Student: The target is the Lrp/AsnC ligand binding domain-containing protein from Roseobacter: MTTCVFIQIRCTPGSTYRVAEEIALREIHSELYSTSGDFDLMMKVYIPQDADVGKYINDQLLDIKGIERSLTTMTFKVF

The starting nanobody, numbered sequentially, is: QVQLQESGGGLVQPGGSLRLSCAASGRTSSSSLRGWFRQAPGKGREFVASIFWNIGKTDYTDSVKGRFTISRDNAKNTMYLQMNNLKPEDTATYYCARAARGYIGLTPESVDHWGQGTQVTVSS

Predicted starting complex, target first:
């Protein structure tokens, strides 16, 4: 069983498109959008149940240049 | 339809080496995360190694780090597992696997295509 997680990503100025391309090359996202507000990208991913969510996210994102910060939102139930 | 076929298993003495191959056939998907699992008798399938196909980033379970190397040949659509310094605890059926899109970890739950398995036996 897996957990759906949303990750909002703030990119360094001018890097949003390149960061999105890096994510797309990895094909790790279920959905990926550009957004307005404090964050530049929003993505939906599936993480294994009982996994260390922080480890999985950091392992996938740490080597992508241009990410200033991210915010991970866990989900619990689909309606 | 995608099919995965492992080869290269066999019987080897402790300290020996084997190279497993996983050839994919059919219309390849865009999924980037692929890898190897193994299953010893009476146990569940255990993660061994993974590779993000498009970027070459790899990961390994702790017990095989430094001994096993995962790699790929994009032109042949083939993934490899080089296994060196083999130990009796490496004895298992080895499966290649491909994750469904959107998963950031290779686990049995994330796999949408499994190979049929190849036996690796390490004994004196």

Tutor: All structures and effects discussed here are computed predictions, and real binding may differ.

Student: What does G102T do in the binder's CDR3?

Tutor: Gly102 has no dependable contacts, because the starting design cannot be placed reliably on the target. Predicted affinity falls, and the mutant's placement is also uncertain. The start remains our template, the best design so far.

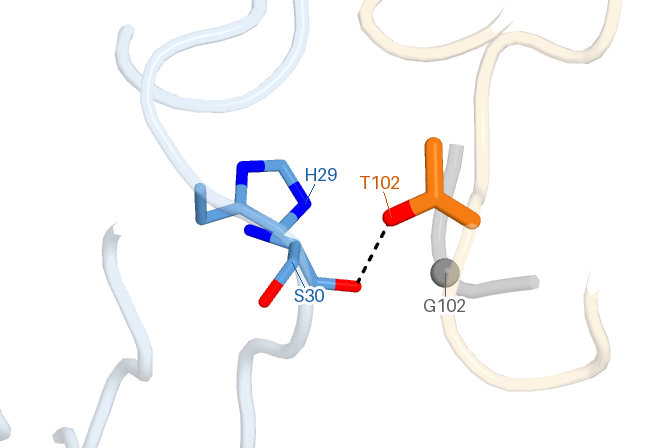
G102T near target His29 and Ser30, with the old binder laid onto the new pose, the old residue gray, the new one orange and target residues blue. In every panel, a dashed line is a polar contact in that particular model; the text goes by what most predictions agree on, which may be fewer bonds.

Student: What about S30A/I55Y/I104V/G105T, spanning all three CDRs?

Tutor: None of the original residues has an established partner. The predicted effect is negative, with no trustworthy binding mode to explain it, so the template stays.

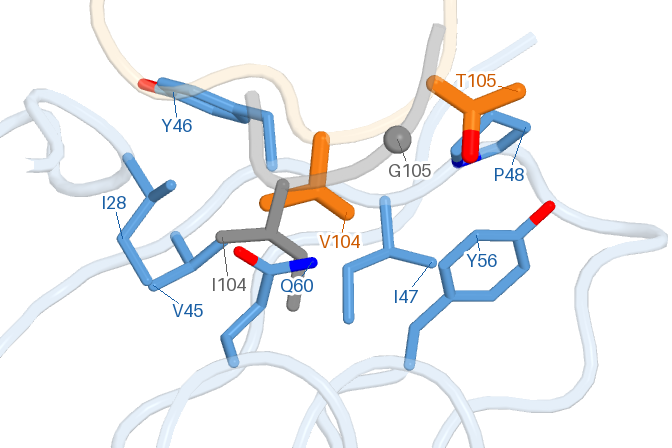
I104V/G105T with target Ile28, Val45, Tyr46, Ile47, Pro48, Tyr56 and Gln60.

Student: And I55M/K57V in CDR2?

Tutor: What binder Ile55 and Lys57 touch is likewise unknown. The mutant is inferior by the score and finds no clear position, so both mutations are dropped.

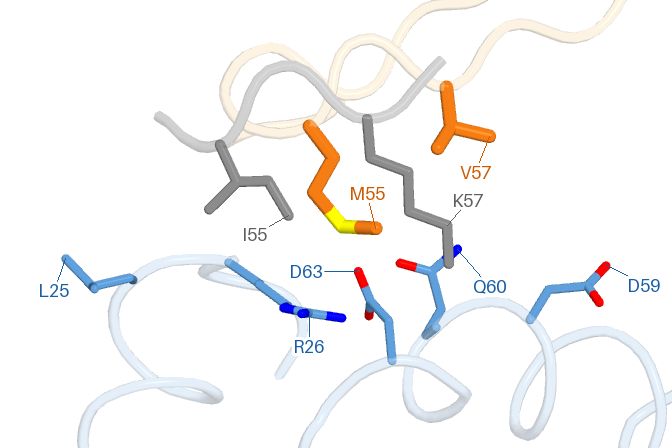
I55M/K57V with target Leu25, Arg26, Asp59, Gln60 and Asp63.

Student: How does S32N in CDR1 fare?

Tutor: Binder Ser32 has no assignable contacts. Predicted affinity falls, and serine stays. Asparagine is larger, but the complex is too uncertain to blame size.

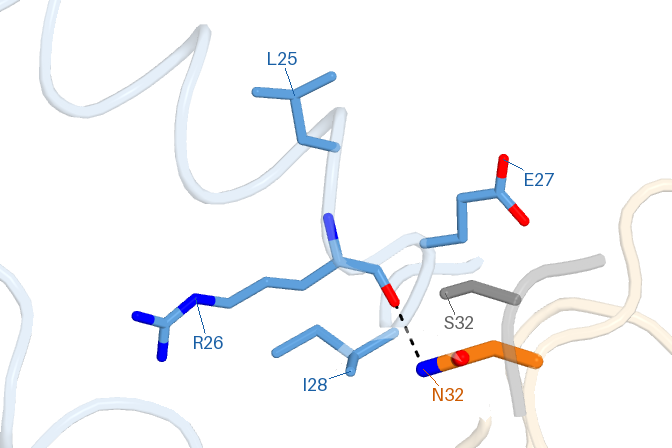
S32N beside target Leu25, Arg26, Glu27 and Ile28.

Student: What about S30R/S31L in the same loop?

Tutor: These serines also lack defined partners. The predicted effect is negative. Adding a charge and a hydrophobic group leaves the docking unresolved, and neither is kept.

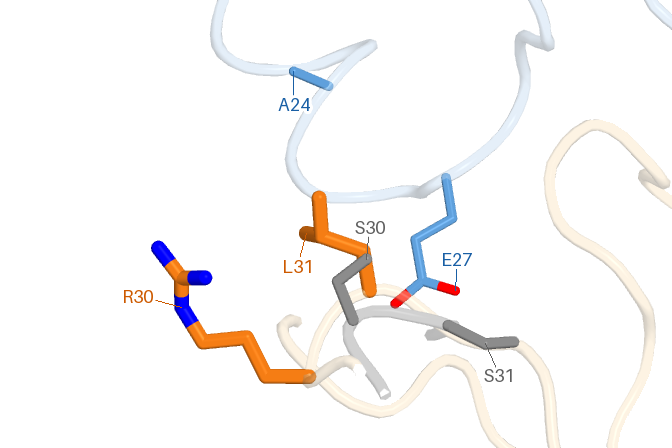
S30R/S31L near target Ala24 and Glu27.

Student: And F52Y/G102I, in CDR2 and CDR3?

Tutor: Binder Phe52 and Gly102 have no reliable contacts to compare. This mutant is inferior by the score and is set aside. Its placement is doubtful, and the two effects cannot be separated.

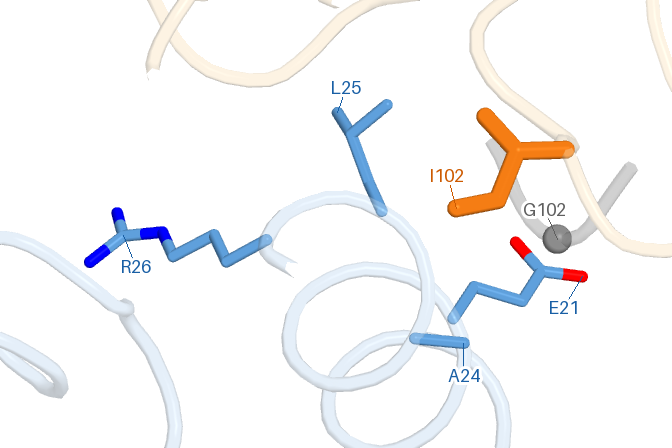
G102I near target Glu21, Ala24, Leu25 and Arg26, with the old binder laid onto the new pose.

Student: What happens with F52M?

Tutor: We again start from Phe52 without known partners. Predicted affinity rises, and this becomes the template. The binder now takes a defined position, with its Met52 against target Arg26 and Gln60, both in helices. A flexible side chain may help it settle there.

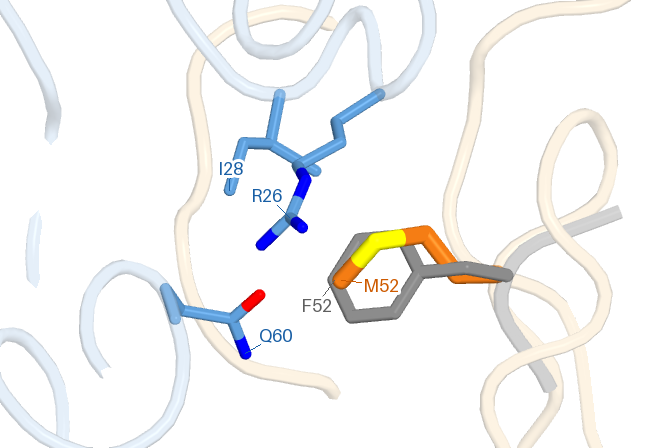
F52M with target Arg26, Ile28 and Gln60.

Student: What does E109L change in CDR3?

Tutor: Binder Glu109 hydrogen-bonds to the backbone of target Met1, Thr2 and Gln49 and to the Thr2 side chain, while resting against Pro48 and Gln49. Predicted affinity is about unchanged, so the template keeps glutamate. Leucine loses those bonds and touches target Pro48 and Asp50. Perhaps the bonds are worth little in competition with water, or the nonpolar contact compensates.

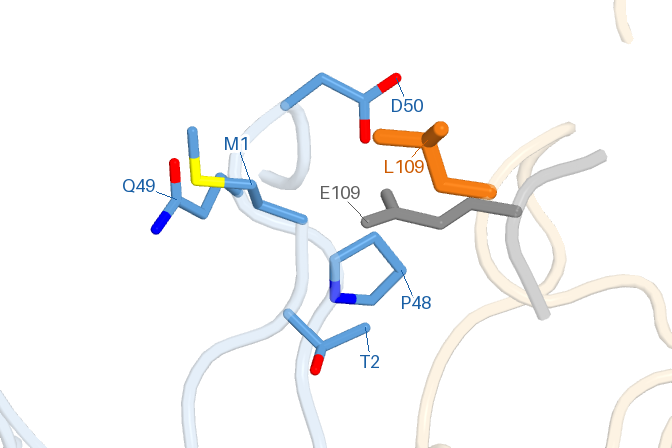
E109L with target Met1, Thr2, Pro48, Gln49 and Asp50.

Student: How about N54Y/I104W?

Tutor: In CDR2, Asn54 hydrogen-bonds to target Glu27 and the Leu25 backbone. In CDR3, Ile104 lies against target Ile28, Ile47, Tyr56, Ile57 and Gln60, and its backbone bonds to Gln60 and the Tyr46 backbone. The mutant is superior by the score, and both mutations carry forward.

Binder Tyr54 bonds to target Glu22 and leans on Leu25 and Arg26. Binder Trp104 keeps the isoleucine's packing partners and the Tyr46 bond, reaches target strand residues Ile7, Met43 and Val45, and bonds to the Ile28 backbone. Its large ring plausibly fills this hydrophobic site better while offering an NH donor. Elsewhere, binder Met52, Ile55 and Lys57 leave target Arg26, relieving a like-charge pairing for Lys57, which gains a salt bridge to target Asp59. Either mutation could contribute to the gain.

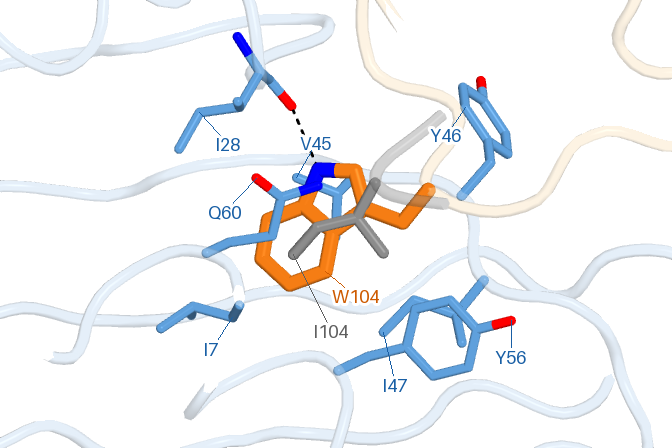
I104W among target Ile7, Ile28, Val45, Tyr46, Ile47, Tyr56 and Gln60.

Student: What comes of S29R/S30G/A100G/G105Y?

Tutor: Binder Ser29 touches and hydrogen-bonds to target Glu27, which binder Ser30 only grazes. In CDR3, Ala100 has no persistent contact, and Gly105 just brushes target Pro48 and Tyr56. The predicted effect is positive, making this the template.

Binder Arg29 lies against Glu27, and Gly30 bonds to it through the backbone, while Gly100 still has no steady partner. Binder Tyr105 covers target Tyr46, Ile47, Pro48 and Tyr56 and bonds to Thr2. Binder Tyr54 loses its Glu22 bond, and binder Arg101 its Glu27 contact. The added aromatic surface and a more pliable CDR1 may outweigh those losses, but no mutation is isolated.

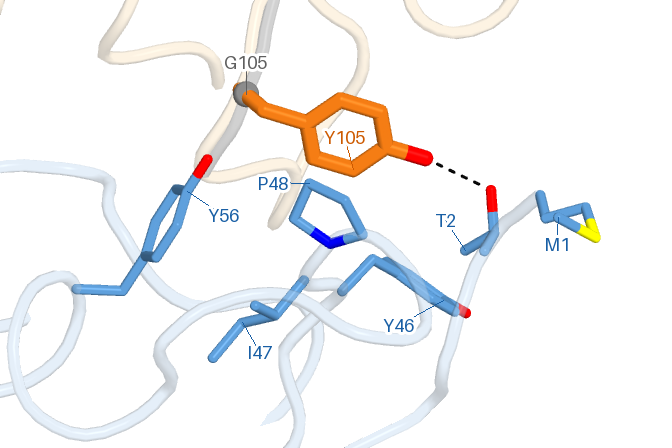
G105Y with target Met1, Thr2, Tyr46, Ile47, Pro48 and Tyr56.

Student: What if W104I restores the original isoleucine?

Tutor: Binder Trp104 spans the hydrophobic site from target Ile7 to Ile57, bonding to the Ile28 and Tyr46 backbones. Predicted affinity falls sharply, and the binder no longer docks reliably. This isolates the tryptophan's importance in this template, which keeps it. Isoleucine probably lacks the reach, and it has no side-chain donor.

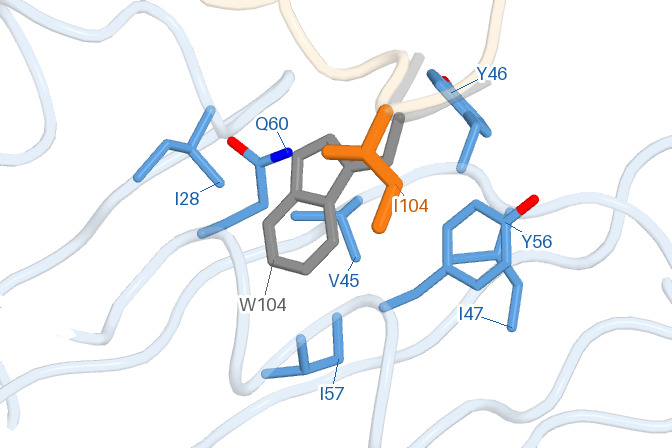
W104I with target Ile28, Val45, Tyr46, Ile47, Tyr56, Ile57 and Gln60.

Student: And if M52F restores the original phenylalanine?

Tutor: Binder Met52 now touches target Asp59 and Gln60. Predicted affinity rises, and the template takes Phe52. The ring contacts only Gln60, while binder Ser32 gains a bond to the target Glu27 backbone. Since methionine is favored in the starting design, the preference seems to depend on context. A rigid ring may fit once the other mutations hold the loops in place, though the contacts alone don't settle that.

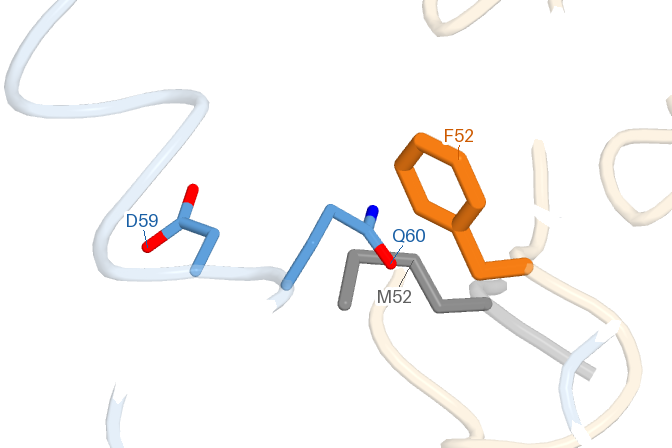
M52F beside target Asp59 and Gln60.

Student: What does S32Y do?

Tutor: Besides that backbone bond, binder Ser32 nestles against target Glu27 and Ile28. The mutant is far inferior by the score and is dropped. Tyrosine still touches both and bonds to target Gln60, and binder Arg101 reaches target His29. However, Glu27 loses its bonds to binder positions 31 and 32, along with the salt bridge that binder Arg29 makes in the template. The ring probably pushes CDR1 out of position.

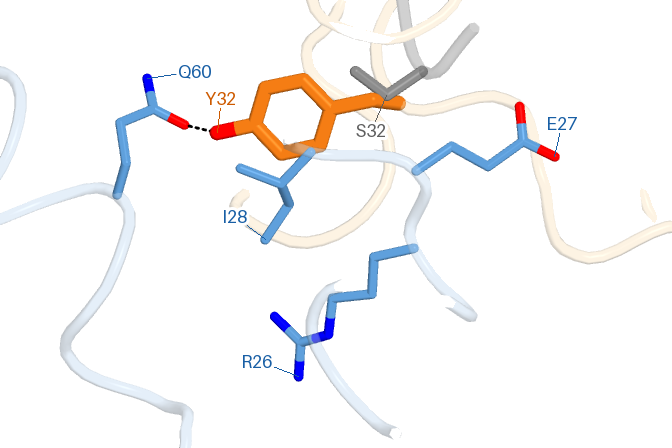
S32Y with target Arg26, Glu27, Ile28 and Gln60.

Student: And S32T?

Tutor: The comparison is again with Ser32 bonded to the target Glu27 backbone. Predicted affinity falls, though less steeply, and serine stays. Threonine hardly reaches Glu27, which loses its salt bridge to binder Arg29 and its bond to binder Tyr54. New contacts from binder Arg101 to target Glu27 and His29 apparently don't compensate. Even an extra methyl may crowd this spot.

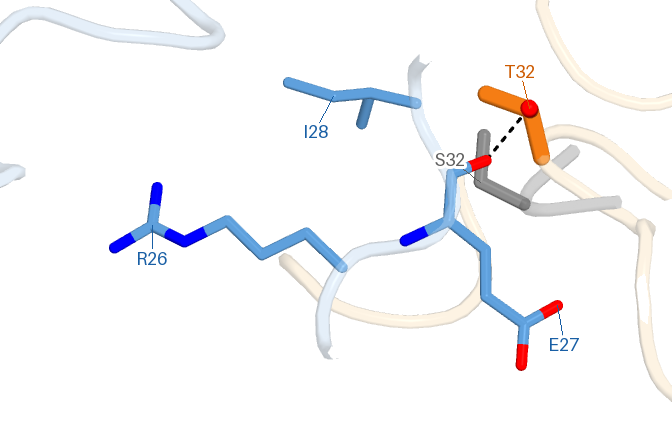
S32T with target Arg26, Glu27, Ile28 nearby.

Student: How does G102N fare?

Tutor: Binder Gly102 shares a main-chain hydrogen bond with target Tyr46. The predicted effect is strongly negative, so glycine is retained. No dependable complex remains to inspect, but the close backbone approach may require glycine's small size or unusual backbone angles. That would also fit the earlier mutants carrying threonine or isoleucine here.

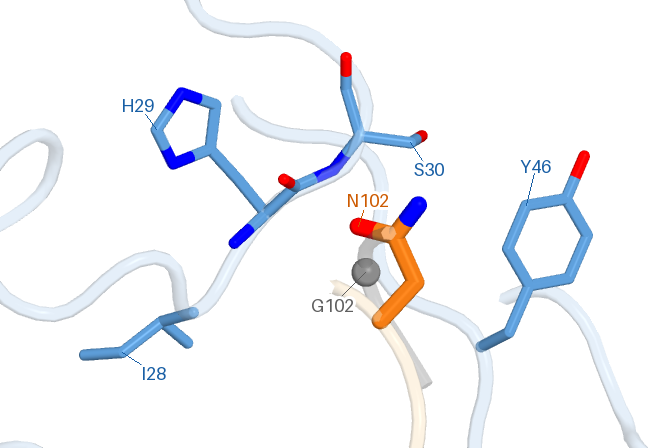
G102N near target Ile28, His29, Ser30 and Tyr46.

Student: What about K57H?

Tutor: Binder Lys57 forms a salt bridge with target Asp59, although it also lies near the positive target Lys55. Predicted affinity falls a long way, and lysine stays. Histidine only skims those two helix residues. Being shorter and mostly uncharged, it probably cannot replace the salt bridge, which seems to outweigh the nearby repulsion.

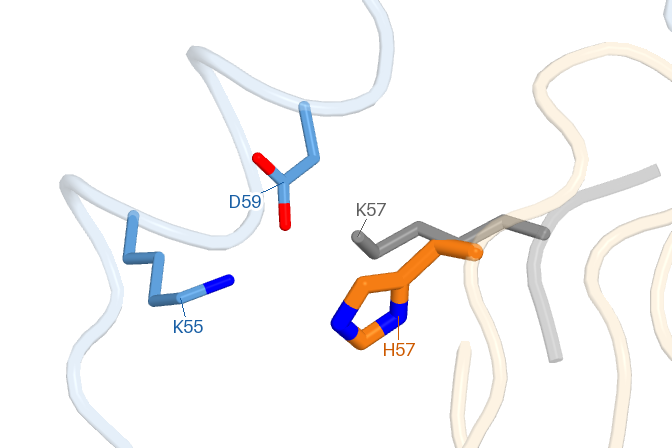
K57H beside target Lys55 and Asp59.

Student: Which design comes out best overall?

Tutor: The template carrying S29R/S30G/N54Y/A100G/I104W/G105Y, with Phe52 restored. It is far superior to the start by the score, and its interface is confidently predicted: QVQLQESGGGLVQPGGSLRLSCAASGRTRGSSLRGWFRQAPGKGREFVASIFWYIGKTDYTDSVKGRFTISRDNAKNTMYLQMNNLKPEDTATYYCARAGRGYWYLTPESVDHWGQGTQVTVSS

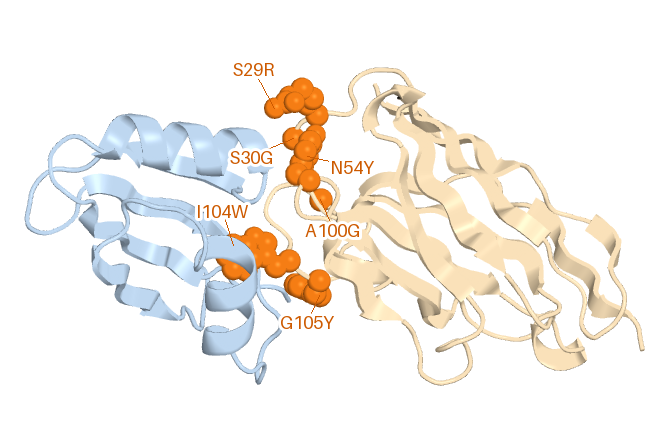
The final complex, with the target pale blue, the binder pale orange and side chains that differ from the start as orange spheres.

Student: So what does this target want from a binder?

Tutor: The predictions favor tryptophan at binder position 104, filling the hydrophobic site around target Ile7, Ile28, Met43, Val45, Ile47, Tyr56 and Ile57. They also favor glycine at 102, whose backbone pairs with target Tyr46, and a long positive side chain at 57 to meet target Asp59. A small serine at 32 appears to let CDR1 gather around target Glu27.

Binder Arg29 and Tyr54 also engage Glu27, and Tyr105 covers the target's Tyr46 to Pro48 loop, though none is tested alone. At binder position 52, phenylalanine against target Gln60 is favored in the final setting, while 109 tolerates leucine in an earlier one. The predictions argue against shrinking 104, adding a side chain at 102, enlarging 32 or giving up the charge at 57.